The binder, an antibody Fv, covered a surface of β-strands and adjoining loops where exposed hydrophobic side chains lay among charged and polar ones. This surface belonged to an ATP synthase F1 complex delta/epsilon subunit N-terminal domain-containing protein from Candidatus Amesbacteria. All structures and binding effects described here were computed, not measured.

Target sequence: MAKLALQVEVRSRQGLMFEGELFALSSFNKTGPFDVLPTHTNFITMIKDKLTLRRQDGRTEEINVADGVMMVEGNKVKVFLGITKT

Starting design: VH: QVQLVQSGAEVKKPGASVKVSCKASGYTFLYYFIHWVRQAPGQGLEWMGRIIPQNGNIKYAPRLQDRVTMTRDTSTSTVYMELSSLRSEDTAVYYCASELVHRDYWGQGTTVTVSS VL: DVVMTQSPLSLPVTLGQPASISCKSSQSLLDKNGNSSLNWFQQRPGQSPRRLIYQVSYRSPGVPDRFSGSGSGTDFTLKISRVEAEDVGVYYCLQTSQDPQLFGQGTRLEIK

Backbone model:
Amino acid sequence: MAKLALQVEVRSRQGLMFEGELFALSSFNKTGPFDVLPTHTNFITMIKDKLTLRRQDGRTEEINVADGVMMVEGNKVKVFLGITKT
Amino acid sequence: QVQLVQSGAEVKKPGASVKVSCKASGYTFLYYFIHWVRQAPGQGLEWMGRIIPQNGNIKYAPRLQDRVTMTRDTSTSTVYMELSSLRSEDTAVYYCASELVHRDYWGQGTTVTVSS
Amino acid sequence: DVVMTQSPLSLPVTLGQPASISCKSSQSLLDKNGNSSLNWFQQRPGQSPRRLIYQVSYRSPGVPDRFSGSGSGTDFTLKISRVEAEDVGVYYCLQTSQDPQLFGQGTRLEIK
């Protein structure tokens, strides 16, 4: 079985917050909680509340999200937090 | 219709081993973690460990790590938990549970009775 | 090891009244971002457990609004705003930030 992984970059206005390989990402959008898994689906969504980073060893890290956008292209994910203008 | 179906009840003597199976269906097996949790009669829940079916990564509870072995068979969407050198205090219901951040699913439980 | 201590261990409640269950950890569960991986589980009589709350305050799918979670650091609370007959069972907290994962002792909720 081939190893499945997300290649993830999380940025804010302050710069890079995370870059690397993850097992999964989880967050909330207008329709509710959702998970991003190593699949070949493409989509863009606004996110809120929390972004949960699940590592390949099962550990998680949670980042608070006031507002953000998540862009998923295959196994690659880009997240930009703090998109509301100042 | 997500299901985790566990193997049937077991009666064992002290010193023996038991192997409990947990077959998953109705969801993508490789995307979820599988935990094992046991519950002795009248007692609370005890986490035994977890396996990540996708990559085979395992964590055991330190109290059990010398006696527990977890394996998976990705072709049959099945995980196994084997507990060796059984003692009477290992009498319990053994649960498998699949988990991702927002969701969990539980098997029906497998009663293992250890008696002389 | 991070020990989880629940109180009360037995909680008789009148139908329709609120219930509150406390869970305290022996060490802070705060991560570098101020978040905690604290979960609440329900086990109804004769059934497998199910998760009610994850990440302190988020309800799992299908969990009624009357269940809410709160807390931070070492002190966490599960509240049921109006207890219904189907809420009878044992409630467990569990932290998943650090290994080994240890459940609280459980709180038995009963209708009096």

Numbering is sequential along each chain, not by an antibody scheme. Binder residues are marked VH or VL, and unmarked residues are the target's. Each step mutated the working design, the best found up to that point.

## Step 1

VH Leu30→Phe enlarged a residue that grazed Phe23, and VL Asn33→Asp charged one that hydrogen-bonded to Glu61, Asn64 and the Glu62 backbone. Predicted affinity was far lower, so the starting design was kept. No reliable binding pose emerged. The aspartate may have been repelled by the glutamates, although its effect was not isolated.

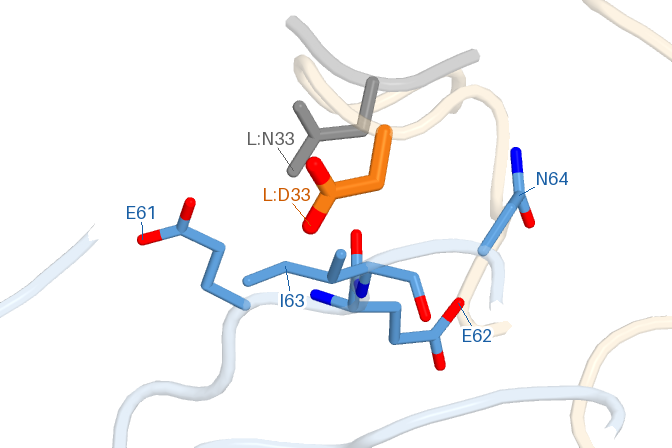
VL Asn33→Asp near Glu61, Glu62 and Asn64, overlaid on the earlier pose, with the old side chain gray, the new one orange and target residues blue. Throughout, dashed lines are the polar contacts of just the one model drawn; the text follows the consensus of the predictions, so the two can differ.

## Step 2

VH Leu30→Asn, at the edge of Phe23, accompanied VL Tyr58→Trp, where tyrosine rested against Phe28, Asp49 and Lys50. The variant was predicted to bind much more weakly and was dropped. Both new residues kept the old partners, but VH His102 lost its packing on Phe28 and its hydrogen bonds to the Ser27 and Phe34 backbone. The larger indole may have disturbed the histidine's fit around Phe28.

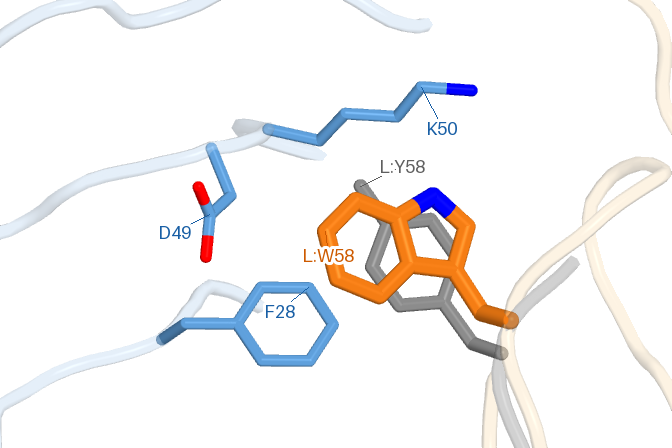
VL Tyr58→Trp beside Phe28, Asp49 and Lys50.

## Step 3

VH Leu100→Asn replaced a CDR-H3 leucine lying against Asp35 and Leu37, while VL Asp99→Tyr changed a CDR-L3 residue with no lasting target contact. Predicted affinity was higher, and both mutations entered the working design. VH Asn100 hydrogen-bonded to Asp35, whereas VL Tyr99 still had no steady partner. An amide probably suited the neighboring carboxylate better than a hydrocarbon did, though the VL mutation may also have contributed.

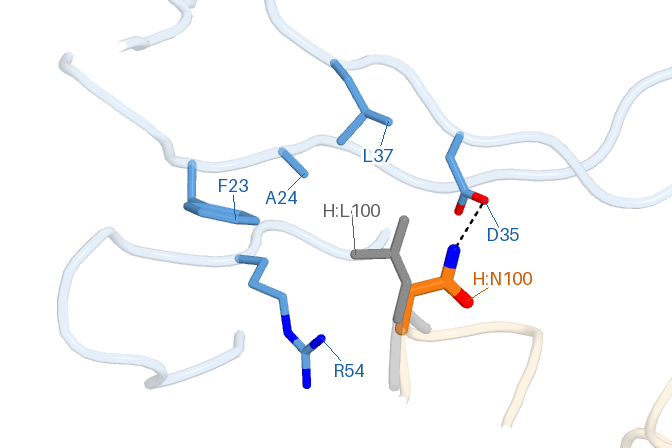
VH Leu100→Asn beside Asp35 and Leu37.

## Step 4

VH Tyr31→Asn replaced a ring that packed on Leu37 and Thr39 and hydrogen-bonded to the Pro38 backbone. With it came VH Phe33→Leu, at a contact with Phe23, Arg54 and Gly58, and VH Asn100→Gly, at the bond to Asp35. The predicted effect was strongly negative, and none was retained. The complex could not be modelled with confidence. Removing both the tyrosine ring and the VH Asn100 amide plausibly left the patch around Asp35 and Leu37 poorly covered.

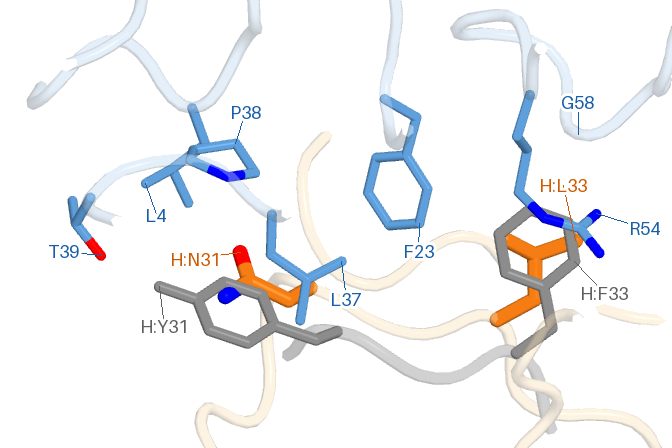
VH Tyr31→Asn and VH Phe33→Leu with Phe23, Leu37, Thr39 and Arg54.

## Step 5

VH Leu30→Ile altered a light contact with Met1 and Phe23, VH Tyr31→Leu the ring on the Leu37–Thr39 loop, and VH Arg50→Lys a hydrogen-bond donor to the Asp57 backbone. Binding was predicted to be much weaker, and the working design stood. The variant's placement was uncertain. Leucine lacks tyrosine's hydroxyl and lysine is shorter than arginine, so bonds to the target backbone may have suffered.

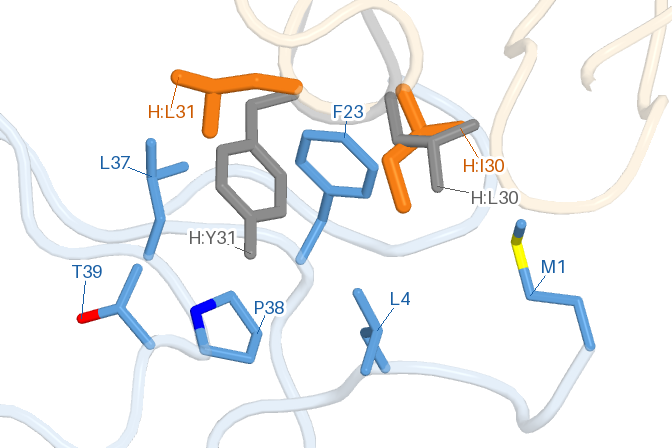
VH Tyr31→Leu and VH Leu30→Ile near Phe23, Leu37 and Pro38, overlaid on the earlier pose.

## Step 6

VH Phe33→Ser removed the ring against Phe23, Arg54 and Gly58, and VL Gln55→Asp replaced an amide that bonded to Thr52 and lay against Glu62. The pair gave far lower predicted affinity and was discarded. With no dependable pose, lost packing and a new negative charge near Glu62 were only possible explanations.

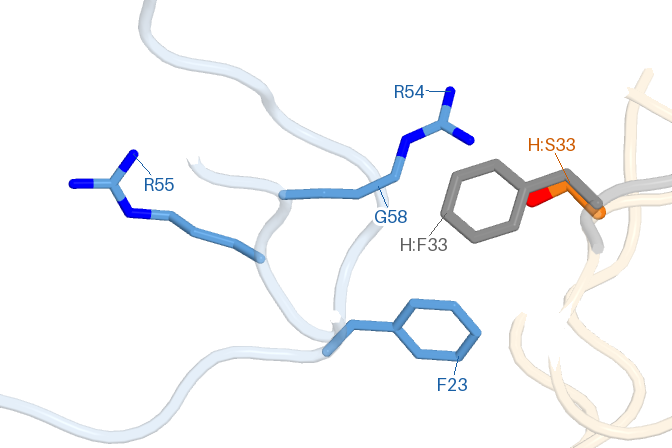
VH Phe33→Ser near Phe23, Arg54 and Gly58, overlaid on the earlier pose.

## Step 7

VH Phe33→Tyr added a hydroxyl to the ring beside Arg54, VH Arg50→Ser shortened the partner of the Asp57 backbone, and VL Ser36→Ile enlarged a residue that brushed Glu62. This combination was predicted to bind far more weakly and was set aside. No convincing complex was obtained. Serine was probably too short to reach Asp57, but the other mutations could also have mattered.

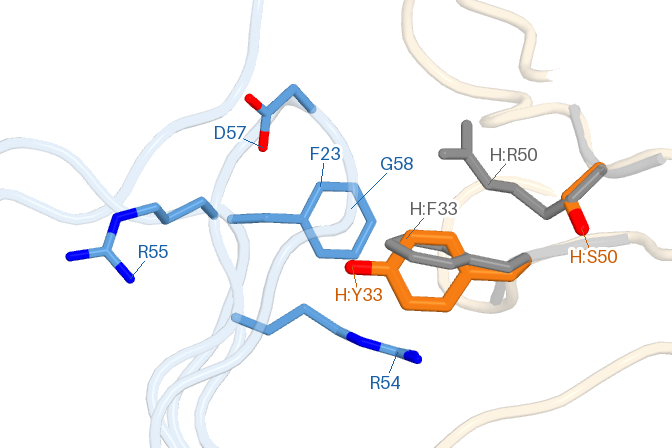
VH Phe33→Tyr and VH Arg50→Ser near Phe23, Arg54 and Asp57, overlaid on the earlier pose.

## Step 8

VH Phe33→Leu and VH Arg50→His changed the packing on Phe23, Arg54 and Gly58 together with the adjacent bond to Asp57. Predicted affinity fell sharply, leaving the working design unchanged. The binding geometry was unresolved, but histidine may have lacked the reach that let arginine meet the target backbone.

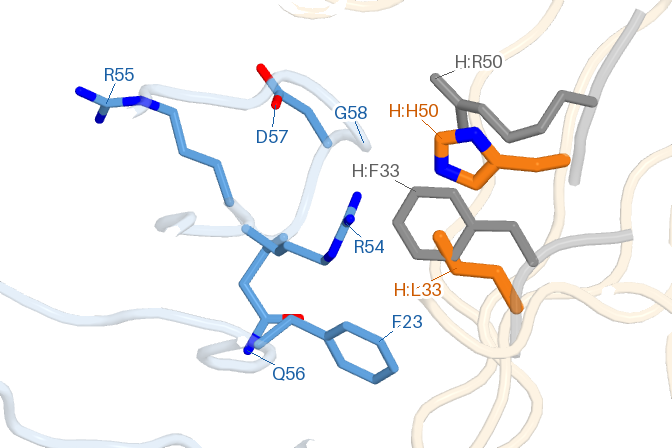
VH Phe33→Leu and VH Arg50→His with Phe23, Arg54, Asp57 and Gly58.

## Step 9

VH Tyr31→Arg, on the Leu37–Thr39 loop, was paired with VL Tyr54→Lys, at a framework position skimming Phe28 and Pro33. The predicted effect was large and negative, and neither was kept. VH Arg31 touched Leu37 but not Pro38 or Thr39, VL Lys54 made no persistent contact, and VL Ser37 lost its hydrogen bond to Glu62. Flexible cations were apparently poor substitutes for rings beside these largely nonpolar residues.

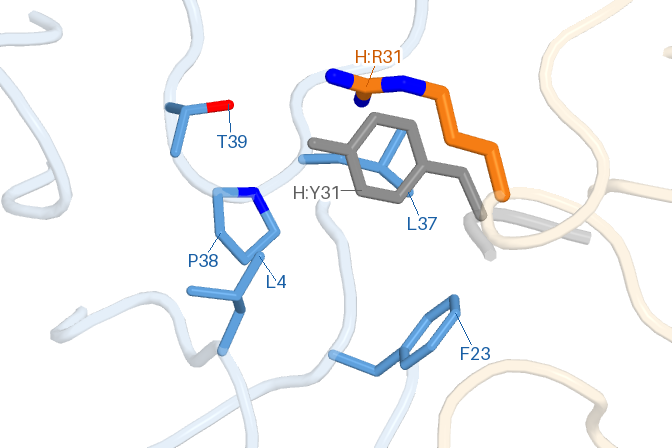
VH Tyr31→Arg beside Leu37, Pro38 and Thr39.

## Step 10

VH Tyr31→Arg, at the same loop, was next combined with VL Tyr58→His, at the contact with Phe28, Asp49 and Lys50. Predicted to bind much more weakly, the variant was dropped. It had no trustworthy pose. The smaller imidazole may have covered Phe28 less well, compounding any loss at the loop.

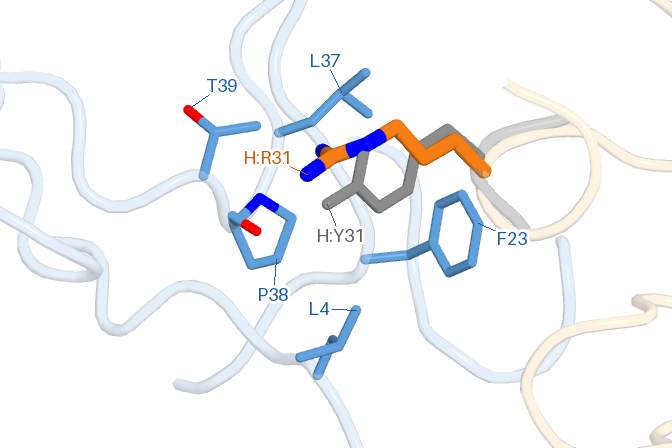
VH Tyr31→Arg near Leu37, Pro38 and Thr39, overlaid on the earlier pose.

## Step 11

VH Gln54→Val replaced a residue that packed on Leu4 and Phe23 and bonded to the Leu4 backbone. VL Ser37→Asn lengthened a hydrogen-bond partner of Glu62, and VL Tyr58→Ala removed the ring on Phe28, Asp49 and Lys50. Predicted affinity was much lower, so the mutations were rejected. The binder could not be placed reliably, perhaps because both chains had given up packing surface.

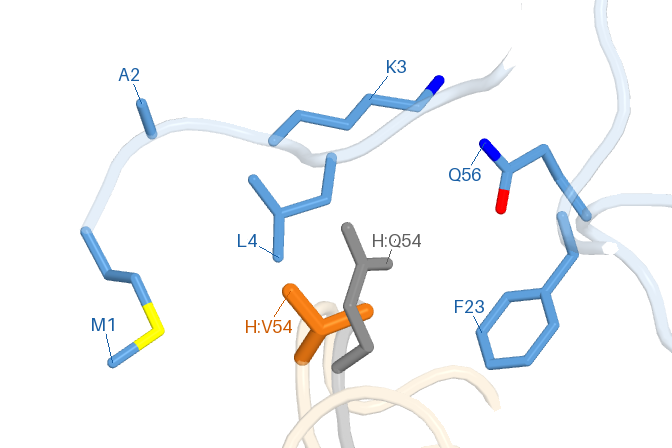
VH Gln54→Val near Leu4 and Phe23, overlaid on the earlier pose.

## Step 12

VH Tyr31→His, VH Gln54→Met and VL Tyr58→Lys altered contacts centered on Leu37, Leu4 and Phe28, respectively. Together they had a strongly negative predicted effect and were not adopted. No pose was well supported. Methionine lacks glutamine's amide and the new lysine might have repelled Lys50, but these possibilities could not be separated.

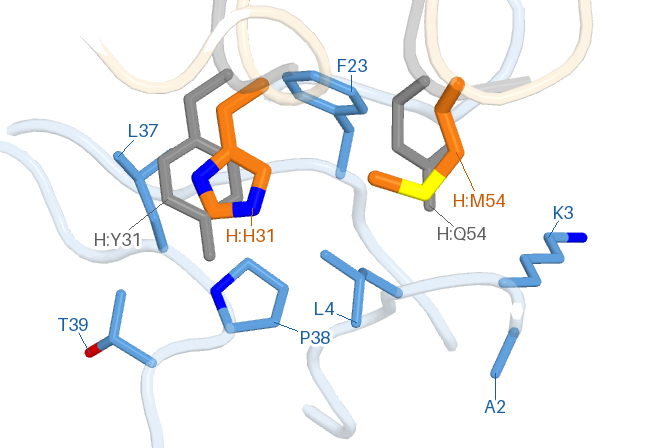
VH Tyr31→His and VH Gln54→Met near Leu4, Phe23 and Leu37, overlaid on the earlier pose.

## Step 13

VH Tyr31→Arg, on the Leu37–Thr39 loop, joined VL Ser37→Leu, at the bond to Glu62, and VL Tyr54→Phe, at the fringe of Phe28 and Pro33. Far weaker binding was predicted, and the working design remained. VH Arg31 held only Leu37, VL Leu37 packed on Thr60 and Glu62, and VL Phe54 settled against Phe28. VH His102 lost its bonds to the Ser27 and Phe34 backbone. The added packing seemingly did not repay the lost hydrogen bonds.

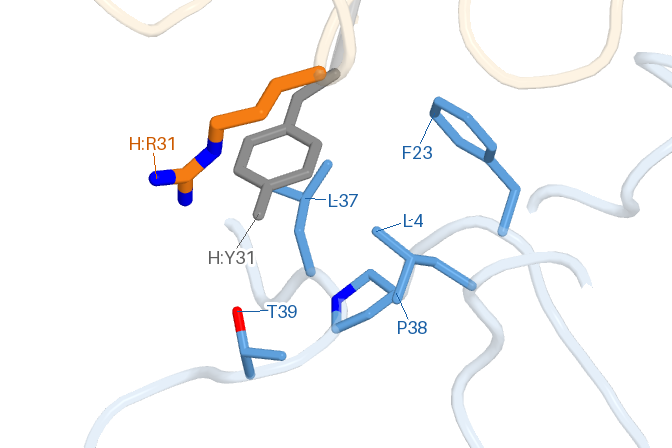
VH Tyr31→Arg with Phe23, Leu37, Pro38 and Thr39.

## Step 14

VH Tyr31→Leu, at the Leu37–Thr39 loop, came with VH His102→Tyr. The histidine had nestled among Ser26, Phe28, Pro33 and Phe34, bonding to the Ser27 and Phe34 backbone. Predicted affinity dropped steeply, and both mutations were abandoned. Although no credible pose was found, tyrosine was plausibly too large for this site and unable to reproduce the imidazole's hydrogen bonds.

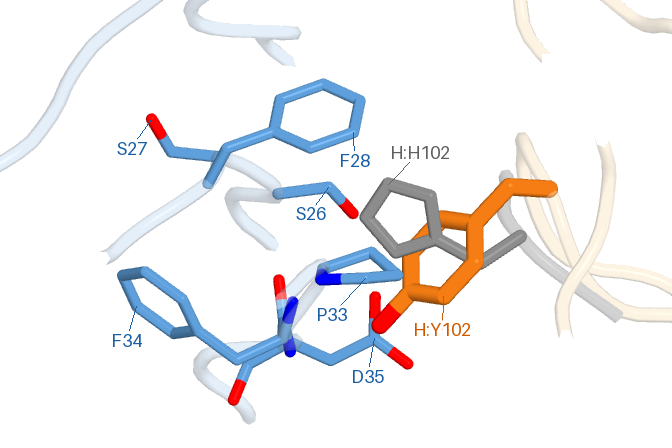
VH His102→Tyr among Ser26, Ser27, Phe28, Pro33 and Phe34.

## Step 15

VH Phe33→Arg and VL Tyr58→Arg replaced rings whose partners included Arg54 and Lys50, respectively, while VL Ser37→Pro removed a hydroxyl bonded to Glu62. The variant was predicted to bind far more weakly and went no further. Its orientation on the target was unclear. Each arginine may have met a like charge, and proline could have distorted CDR-L1.

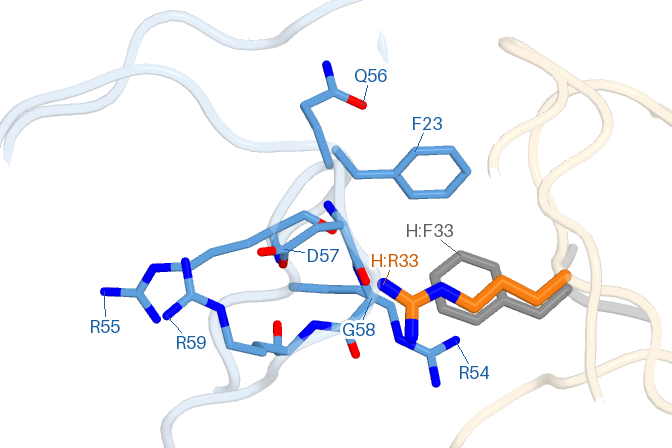
VH Phe33→Arg near Phe23, Arg54 and Gly58, overlaid on the earlier pose.

## Step 16

VH Phe33→Leu trimmed the side chain against Phe23, Arg54 and Gly58, while VH Arg103→Tyr and VH Asp104→Thr changed CDR-H3 residues without stable target contacts. This variant was predicted to bind more tightly and became the working design. VH Leu33 packed only on Arg54, VH Tyr103 lightly touched Pro33 and Asp35, and VH Thr104 gained no steady partner. These contacts did not readily explain the gain. Leucine's acceptance here suggested that its companion mutations mattered in steps 4 and 8.

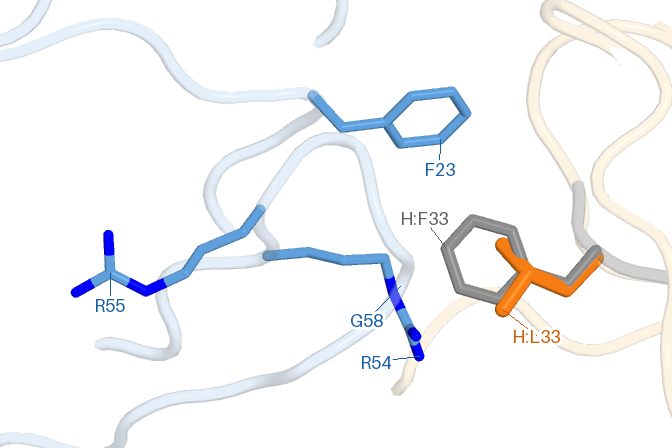
VH Phe33→Leu beside Phe23, Arg54 and Gly58.

## Step 17

VH Leu30→Phe changed a glancing contact with Phe23, and VH Tyr103→Asn another with Pro33 and Asp35. VL Asn35→Arg replaced an amide bonded to Lys50, Asn64 and the Glu62 backbone. The predicted effect was heavily negative, and nothing was carried forward. The modelled complex was unreliable, but a long cation beside Lys50 could have disrupted this compact polar network.

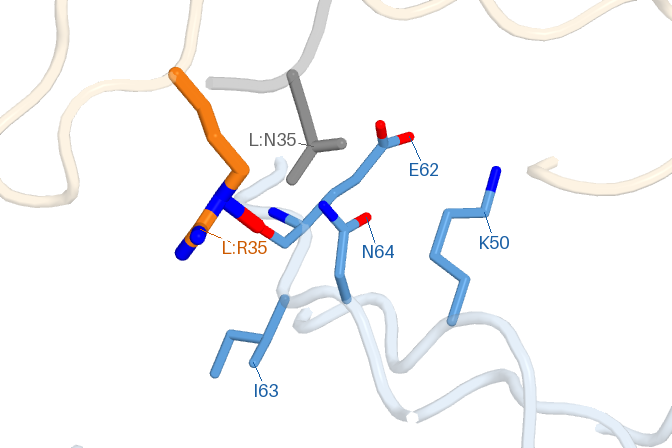
VL Asn35→Arg with Lys50, Glu62 and Asn64.

## Step 18

VH Leu33→Gly and VL Ser37→Gly removed side chains contacting Arg54 and Glu62, respectively, and VL Asn35→His altered the partner of Lys50, Glu62 and Asn64. Predicted affinity was far lower, and the working design was retained. No clear binding mode appeared. The glycines may have cost contacts and loosened the loops, while histidine may have fitted the amide's site poorly.

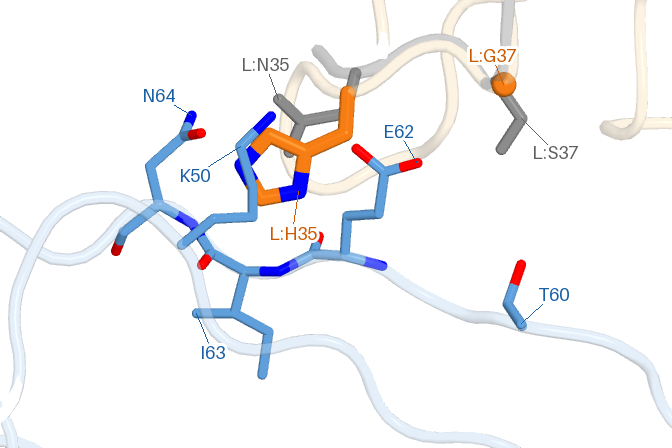
VL Asn35→His and VL Ser37→Gly near Lys50, Glu62 and Asn64, overlaid on the earlier pose.

## The final design and what the predictions favored

The best design came from step 16 and carried VH Phe33→Leu, VH Leu100→Asn, VH Arg103→Tyr, VH Asp104→Thr and VL Asp99→Tyr. It was predicted to bind much more tightly than the starting design, with a confidently modelled interface.

Final design: VH: QVQLVQSGAEVKKPGASVKVSCKASGYTFLYYLIHWVRQAPGQGLEWMGRIIPQNGNIKYAPRLQDRVTMTRDTSTSTVYMELSSLRSEDTAVYYCASENVHYTYWGQGTTVTVSS VL: DVVMTQSPLSLPVTLGQPASISCKSSQSLLDKNGNSSLNWFQQRPGQSPRRLIYQVSYRSPGVPDRFSGSGSGTDFTLKISRVEAEDVGVYYCLQTSQYPQLFGQGTRLEIK

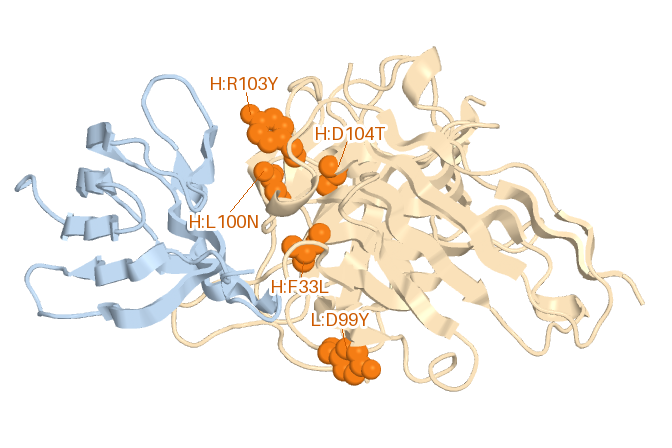
The final complex, with the target pale blue, the binder pale orange and side chains differing from the start as orange spheres.

Because every step combined mutations, preferences at single positions remained inferences. In CDR-H3, the predictions favored an amide at VH 100 for Asp35 and a histidine at VH 102 bonded to the target backbone. Around these, they favored tyrosines at VH 31 on Leu37 and VL 58 on Phe28, a hydrophobic leucine or phenylalanine at VH 33, and arginine's reach at VH 50. The region around Glu62 was best matched by neutral hydrogen-bonding residues: VL Asn33, VL Asn35, VL Ser37 and VL Gln55. Salt bridges from VH Glu99 to Arg54 and from VL Lys32 to Glu61, and packing by VH Ile52 and VH Val101, also supported the modelled interface but were never varied.

The predictions disfavored combinations that put acids near Glu61 and Glu62, put cations against Lys50 or Arg54, replaced either contact tyrosine, or traded well-placed hydrogen bonds for bulk.